Side-chain changes in a minibinder against halobacterial UspA

The target was the universal stress protein UspA from Halobacteria, possibly a single domain of it. The site was a largely helical surface on which nonpolar patches lay among acidic side chains. Every complex described here was modeled, so both structures and binding outcomes are predictions rather than measurements.

Target sequence: MKRALVVIDDTDKHRELFAEAVEIVRGTDAELELFSWVTPDEFESDVETLEAAEQAGGGTYSNATANDIVTNFAHEFAEAVCGSNLPQYDVSSAVTEDDAVAEHILDAARQSDCDHIFLVGRRRSPTGKVLFGDVAQEVILNFDGNVTVSMS

Starting binder, 93 residues: GVKEALSKVRKQIDKIADLVEAGASIEELRKQNDILLSLMLKLIDEVAKAGSLSDEDREEFKNGAIIIFYIQFYLRKGRLTPHAMRHIKAAVQ

Predicted starting complex, target first:
């Protein structure tokens, strides 16, 4: 493991996975990248107010601001989970719909030469079969490297 | 005018920051954010009427709009902590 990407979100499972990934990264002297994302729907009304300010003030704030908030959330997440044990890390962020997030994860990992991806997978089956979520399945099938999936 | 409306928005942002440091409930913070949004809409109207701004007023207006967007995001996540407020303020430096 030389460089690992960890997909984060504000859930207990993601916190546990991130803490585990940090322990491995520290033990192997690997580099760390966090991937953070949100959908546009999560701040749709907030974007409307920001766009009104743009029109009145003559600027373009919305795309840069959305990516900045997702990045700042990643920093807050990392500090909250690991604090003083936190290794040096980078952040990649995206504002994207759920059906495109795997593509953004793969792009971030490839651009930074990651050889490992950590992500939370969903275990849902009314019929008793174990199914990966669409995001985890797409990452596993398309990543040229190792993938660690923590099932929720 | 614009400067008066800017001052009201700035004071309300400062009030929210103080309440966060004091450990105010999420419900109290949401109530204060409703006031902040009302002040921001009035400020947007004043800026539109003015037609132009000084560089100083433009920067303060931009920063205020961005701070409000961040506050709303964290309140939708169900928490706005002193740590989050510090990051918000740093983002507009």
């Amino acid at each position: 493991m030389k460089r690992a990407l960890v997909v984060i979100d504000d859930t207990d499972k993601h916190r546990e996975l991130f803490a585990e990934a940090v322990e491995i990264v520290r033990g192997t002297d690997a580099e760390l990248e966090l991937f953070s994302w949100v959908t546009p729907d999560e701040f749709e009304s907030d974007v409307e107010t920001l766009e009104a300010a743009e029109q009145a003030g003559g600027g373009t704030y919305s795309n840069a601001t959305a990516n900045d908030i997702v990045t700042n959330f990643a920093h807050e997440f990392a500090e909250a989970v690991c604090g003083s044990n936190l290794p040096q890390y980078d952040v990649s962020s995206a504002v994207t719909e759920d059906d495109a997030v795997a593509e953004h994860i793969l792009d971030a990992a490839r651009q930074s030469d990651c050889d490992h991806i950590f992500l939370v997978g969903r275990r849902r089956s009314p019929t008793g079969k174990v199914l990966f979520g669409d995001v985890a399945q797409e990452v596993i099938l398309n990543f040229d490297g190792n993938v660690t999936v923590s099932m929720s | 005018g614009v400067k008066e409306a800017l001052s009201k928005v700035r004071k309300q942002i400062d009030k929210i920051a103080d309440l966060v440091e004091a450990g105010a409930s999420i419900e109290e913070l949401r109530k204060q954010n409703d006031i902040l949004l009302s002040l921001m809409l009035k400020l947007i109207d004043e800026v539109a009427k003015a037609g132009s701004l000084s560089d100083e007023d433009r920067e303060e207006f931009k920063n205020g709009a961005i701070i409000i967007f961040y506050i709303q995001f964290y309140l939708r996540k169900g928490r706005l902590t002193p740590h989050a407020m510090r990051h918000i303020k740093a983002a507009v430096q």

Binder helix 3 supplied most of the starting interface, laying F69, Y70, F73 and Y74 along a target surface that included F43, L50, I69 and F73. Helix 2 touched target A52, A53 and A56, while helix 4 reached target H75, E76 and E79. Each mutant was compared with its parent, the best design up to that point, and all changes were in the binder.

With A65I+H87R in place, the binder was predicted to outperform the parent. In helix 3, A65 had only grazed the target, whereas the larger isoleucine packed against target A53 and Y61. In helix 4, R87 kept the histidine's contact with target H75 and added a hydrogen bond to target N72. Either could have helped, and both were carried forward.

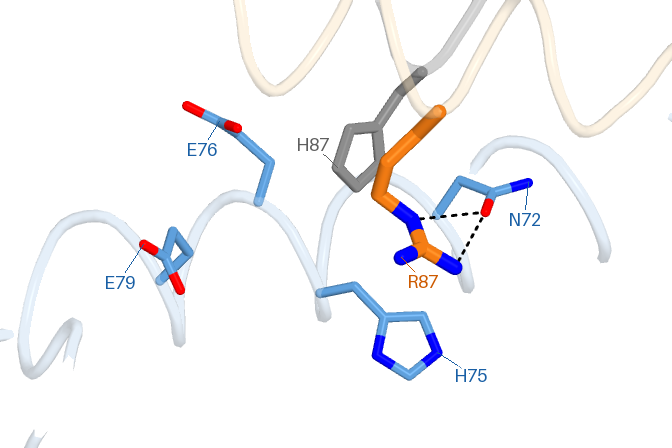
H87R near target N72, H75, E76 and E79, with the old side chain gray, the new one orange and target residues blue. These views use one predicted model apiece and draw its polar contacts as dashes; the text counts only contacts that most of the models share.

Per the model, M40L+F69K+F73W+R79D sharply lowered affinity, and no reliable complex emerged. Binder F69 and F73 had packed against target F43 and I69, and loop residue R79 had paired with target D10. A charge in the nonpolar patch, an oversized ring or an acid facing an acid could each have been responsible. Binder M40 had been peripheral.

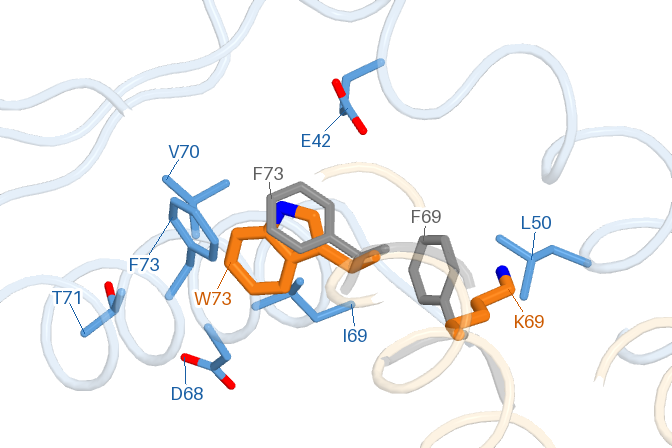
F73W and F69K laid onto the parent's pose, near target L50, I69 and F73.

Under H83N+R87Y, predicted affinity went up, and this mutant became the parent. N83 preserved the hydrogen bond to target E76. Y87 spread across target H75, E76 and E79 and hydrogen-bonded to E79, while its backbone bonded to target N72. Tyrosine's broad ring and polar tip may suit this surface, although neither change was tested alone.

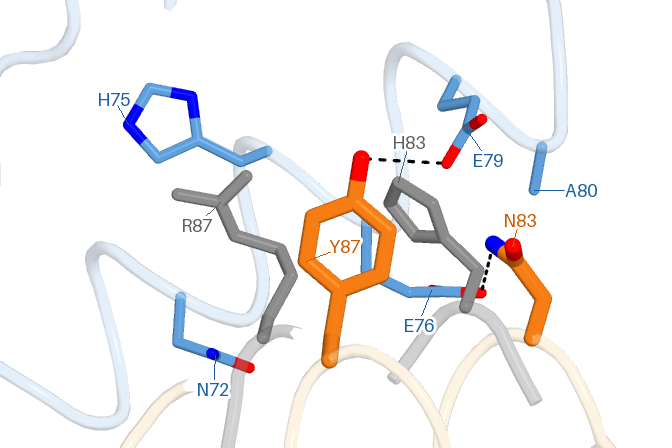
R87Y and H83N near target N72, H75, E76 and E79.

It seemed that K77Y left predicted affinity far lower, with no dependable binding pose. K77, in helix 3, had formed a salt bridge with target D9 and rested against D10. This acidic loop probably favored a flexible, positive side chain over a bulky neutral ring.

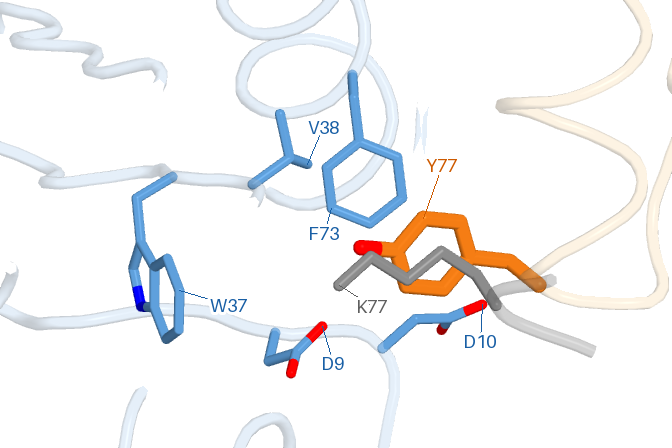
K77Y near target D9, D10 and V38.

With F61V+Y70V+Y74I+R79K in place, the modeled binder fell far below the parent and could not be placed reliably. Binder F61 had covered target A53 and G57, Y70 had covered target I69 and N72, and Y74 had covered target F73 and E76. Smaller, beta-branched replacements may have weakened both packing and helix 3. R79K conserved the charge facing target D10 and E76.

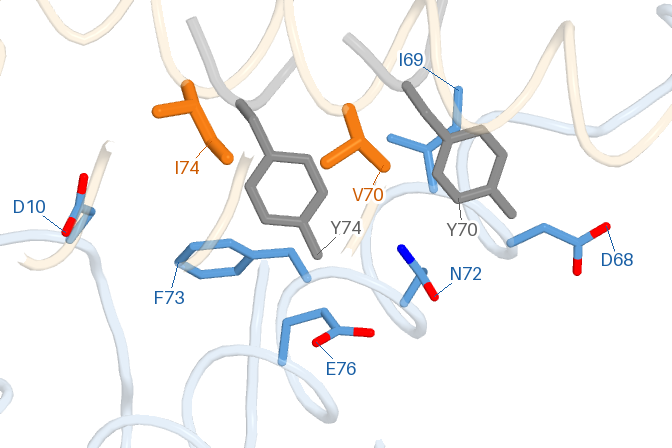
Y70V and Y74I near target I69, N72, F73 and E76.

In the model, F69M+T81I greatly reduced affinity. Methionine kept target L50 but shifted from D46 and T49 toward F43, T65, A66 and I69. In the binder loop, I81 packed on target F73 and E76, where threonine had made little contact. The added packing did not explain the loss, although binder Y74 gave up its hydrogen bond to target N72.

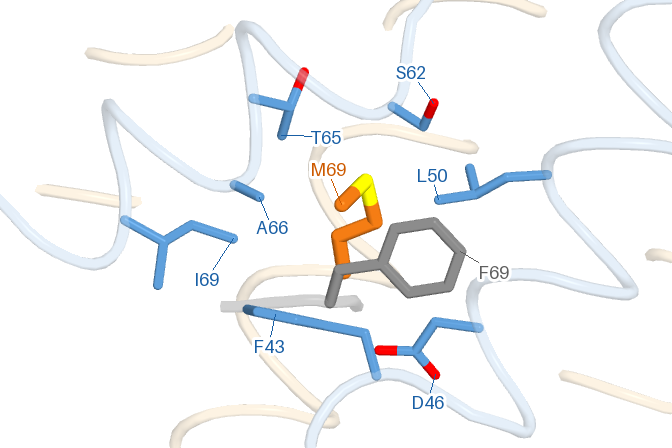
F69M near target F43, L50, T65 and I69.

Under F69G+Q72Y, computed affinity dropped steeply. Glycine removed the packing against target T49 and L50 and may have loosened helix 3. Binder Y72 lay against target S45 and D46 but lacked the glutamine's hydrogen bond to D46, and binder R76 lost its salt bridge to the same aspartate.

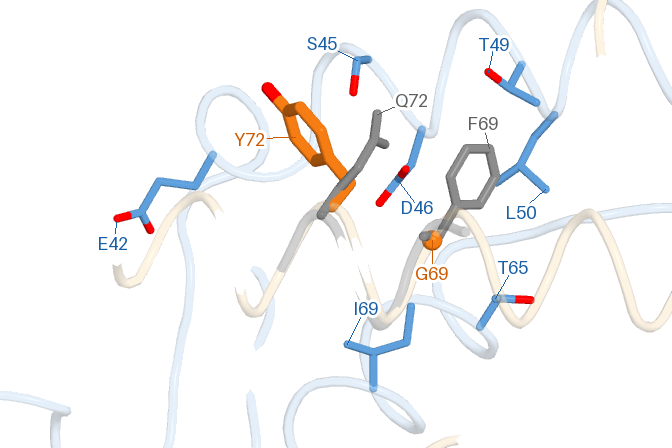
F69G and Q72Y near target S45, D46, T49 and L50.

L37M appeared to leave predicted affinity about where it was, and it was not retained. Neither side chain at this helix 2 position touched the target consistently, which fitted the neutral result.

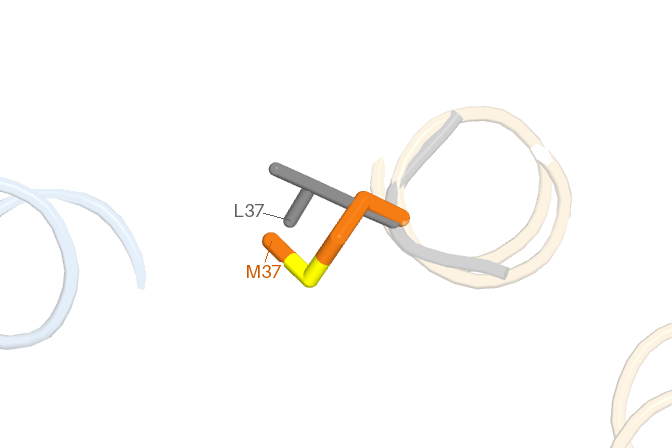
L37M, with no target residue close enough to be drawn.

With Y70H in place, the binder was predicted to surpass the parent, which it then replaced. The smaller, polar ring packed on target I69 and N72 just as tyrosine had. Nearby, binder Y74 moved its hydrogen bond from target N72 to E76, and N83 replaced Y87 in bonding to target E79. This rearrangement may have helped, since the histidine's own contacts did not explain the gain.

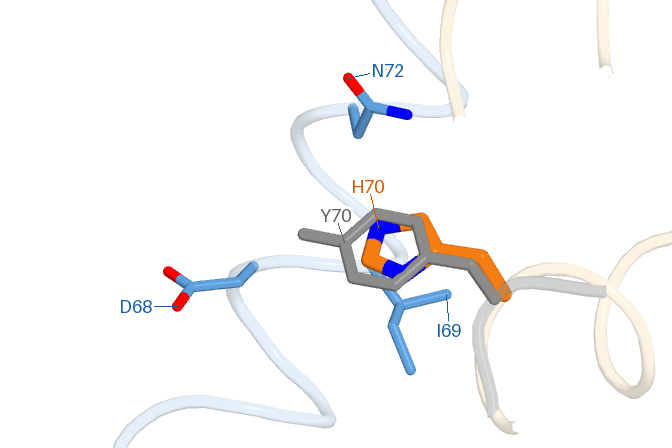
Y70H near target D68, I69 and N72.

According to the model, F61Y+R76K+A84L+R86H cut affinity severely. The new tyrosine hydrogen-bonded to the backbone of target A53, and L84 gained packing on target N72 and E76. However, K76 bonded to target S45 instead of pairing with D46, and H86 lost the arginine's salt bridge to target E79. The lost charge pairs plausibly outweighed the gains.

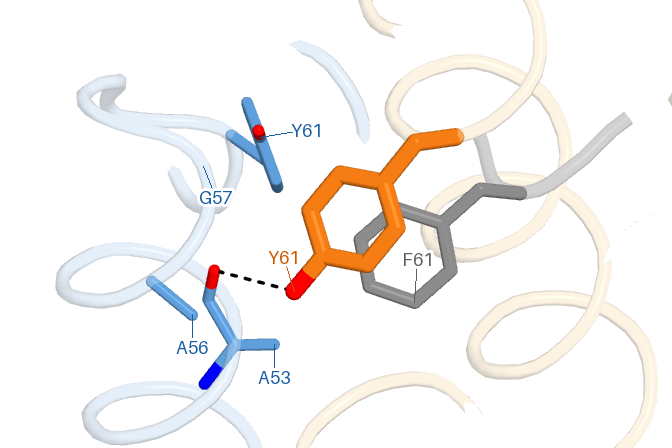
F61Y near target A53, G57 and Y61.

Under L37M+F69P, predicted affinity held roughly steady, and the parent was kept. M37 now reached target T49. P69 kept the phenylalanine's contacts with target D46 and L50 and exchanged T49 for T65. Proline usually disturbs a helix, but its compact ring was apparently accommodated here.

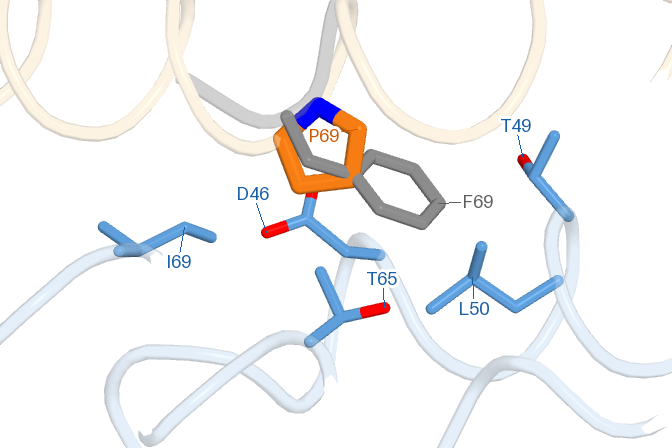
F69P near target D46, T49, L50 and T65.

It seemed that K62N+K77R left modeled affinity essentially unchanged, and the pair was not adopted. In helix 3, N62 kept the lysine's packing on target Y61 and added a hydrogen bond to it. R77 paired with target E42 instead of D9, so the conserved positive charge still had an acidic partner.

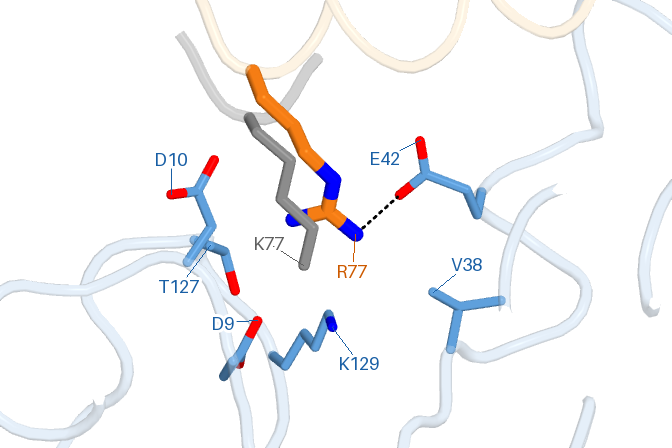
K77R near target D9, D10 and E42.

With F73L in place, the binder was predicted to perform far worse than the parent. Leucine still touched target I69 and F73 but no longer reached V38 and F43. Hydrophobicity alone was apparently insufficient, and this recess probably required the length and flat face of phenylalanine.

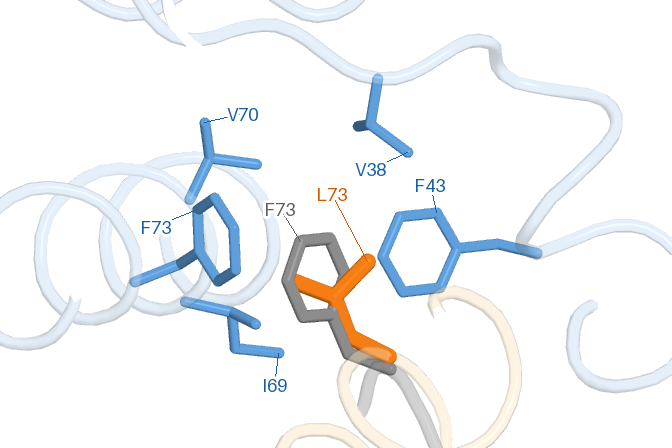
F73L near target V38, F43, I69 and F73.

Per the model, F69L+H70Q+K77M+R79L greatly weakened binding. L69 preserved the packing on target D46, T49 and L50, and Q70 stayed against target I69 while hydrogen-bonding to N72. In contrast, M77 and L79 gave up salt bridges to target D9, D10 and E76. Removing positive charge from this acidic edge was the likeliest cause, though it was not isolated.

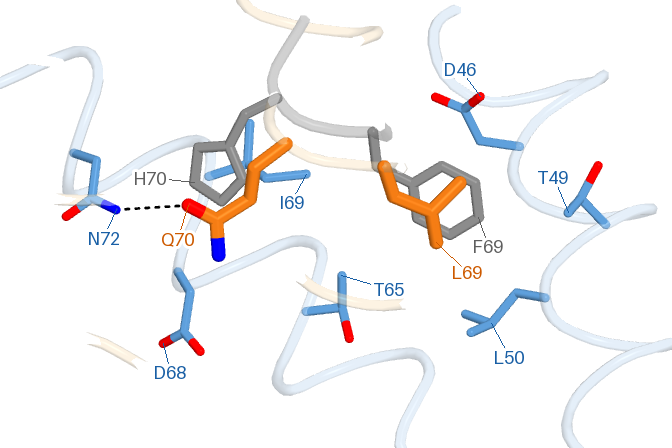
F69L and H70Q near target D46, L50, I69 and N72.

Under F73L+Y74M+R86E+A91G, expected affinity fell sharply. L73 again missed target V38, and M74 lost the tyrosine's hydrogen bond to target E76. In helix 4, E86 forfeited the salt bridge to target E79, and G91 lost a marginal contact with target N72. F73L had been very costly alone, so the other changes could not be judged.

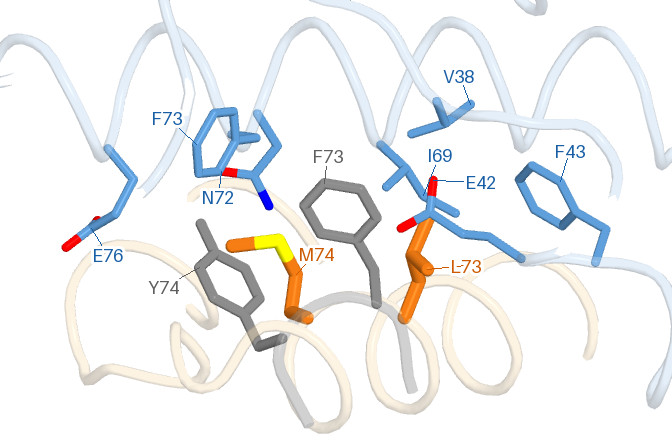
F73L and Y74M near target V38, F43, F73 and E76.

F61W+F69P+K77R+R86K appeared to leave predicted affinity higher, and all were carried forward. W61 covered target A53 and G57, where phenylalanine had touched A53 and Y61, and P69 again packed on target D46, L50 and T65. R77 bridged both target D9 and E42, and binder R76 also paired with E42, although K86 lost the salt bridge to target E79. F69P and K77R had each appeared in neutral mutants, so the gain may have come from tryptophan or from the combination.

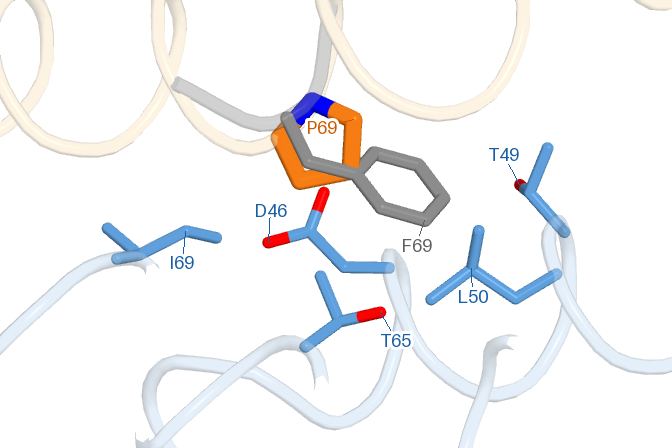
F69P near target D46, L50, T65 and I69.

With L37W+Y74L in place, the modeled binder fell well short of the parent. W37 gained packing on target D46 and T49, but L74 only brushed target F73 and lost the hydrogen bond to E76. Losing both the tyrosine's ring and its hydroxyl was a plausible cause, although the tryptophan may have contributed.

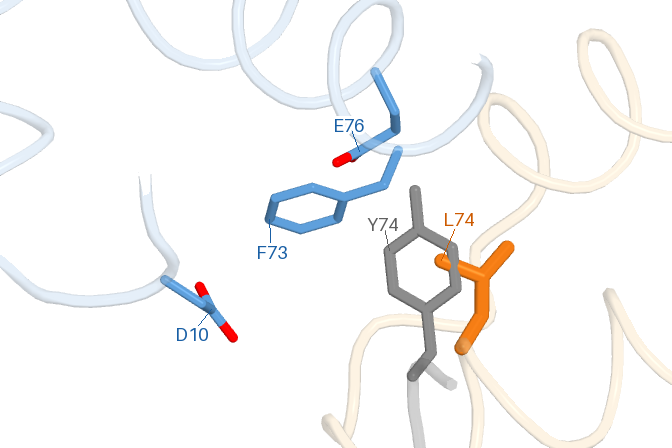
Y74L near target D10, F73 and E76.

The best design overall carried F61W+A65I+F69P+Y70H+K77R+H83N+R86K+H87Y. It was predicted to bind far better than the starting binder, with a confidently modeled interface.

Final binder: GVKEALSKVRKQIDKIADLVEAGASIEELRKQNDILLSLMLKLIDEVAKAGSLSDEDREEWKNGIIIIPHIQFYLRRGRLTPNAMKYIKAAVQ

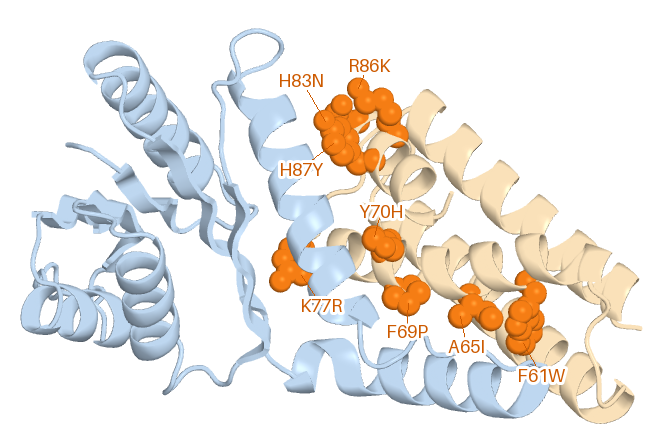
The final complex, with the target pale blue, the binder pale orange and side chains that differ from the start as orange spheres.

The predictions favored nonpolar packing along binder helix 3, supported by positive charges facing the target's acids. Binder F73, against target I69 and F73, and a basic residue at binder position 77, near target D9 and E42, had the clearest support, along with histidine over tyrosine at position 70. Evidence from combined changes favored W61 and I65 over target A53, phenylalanine or proline at position 69 against target L50, and Y74 bonding to target E76. It also favored keeping Q72 and R76 toward target D46, R79 toward target D10 and E76, and N83 with Y87 along target E76 and E79. The models argued against replacing binder F73 or Y74 with aliphatic residues, placing charge or glycine at position 69, and removing positive charge at positions 77 and 79.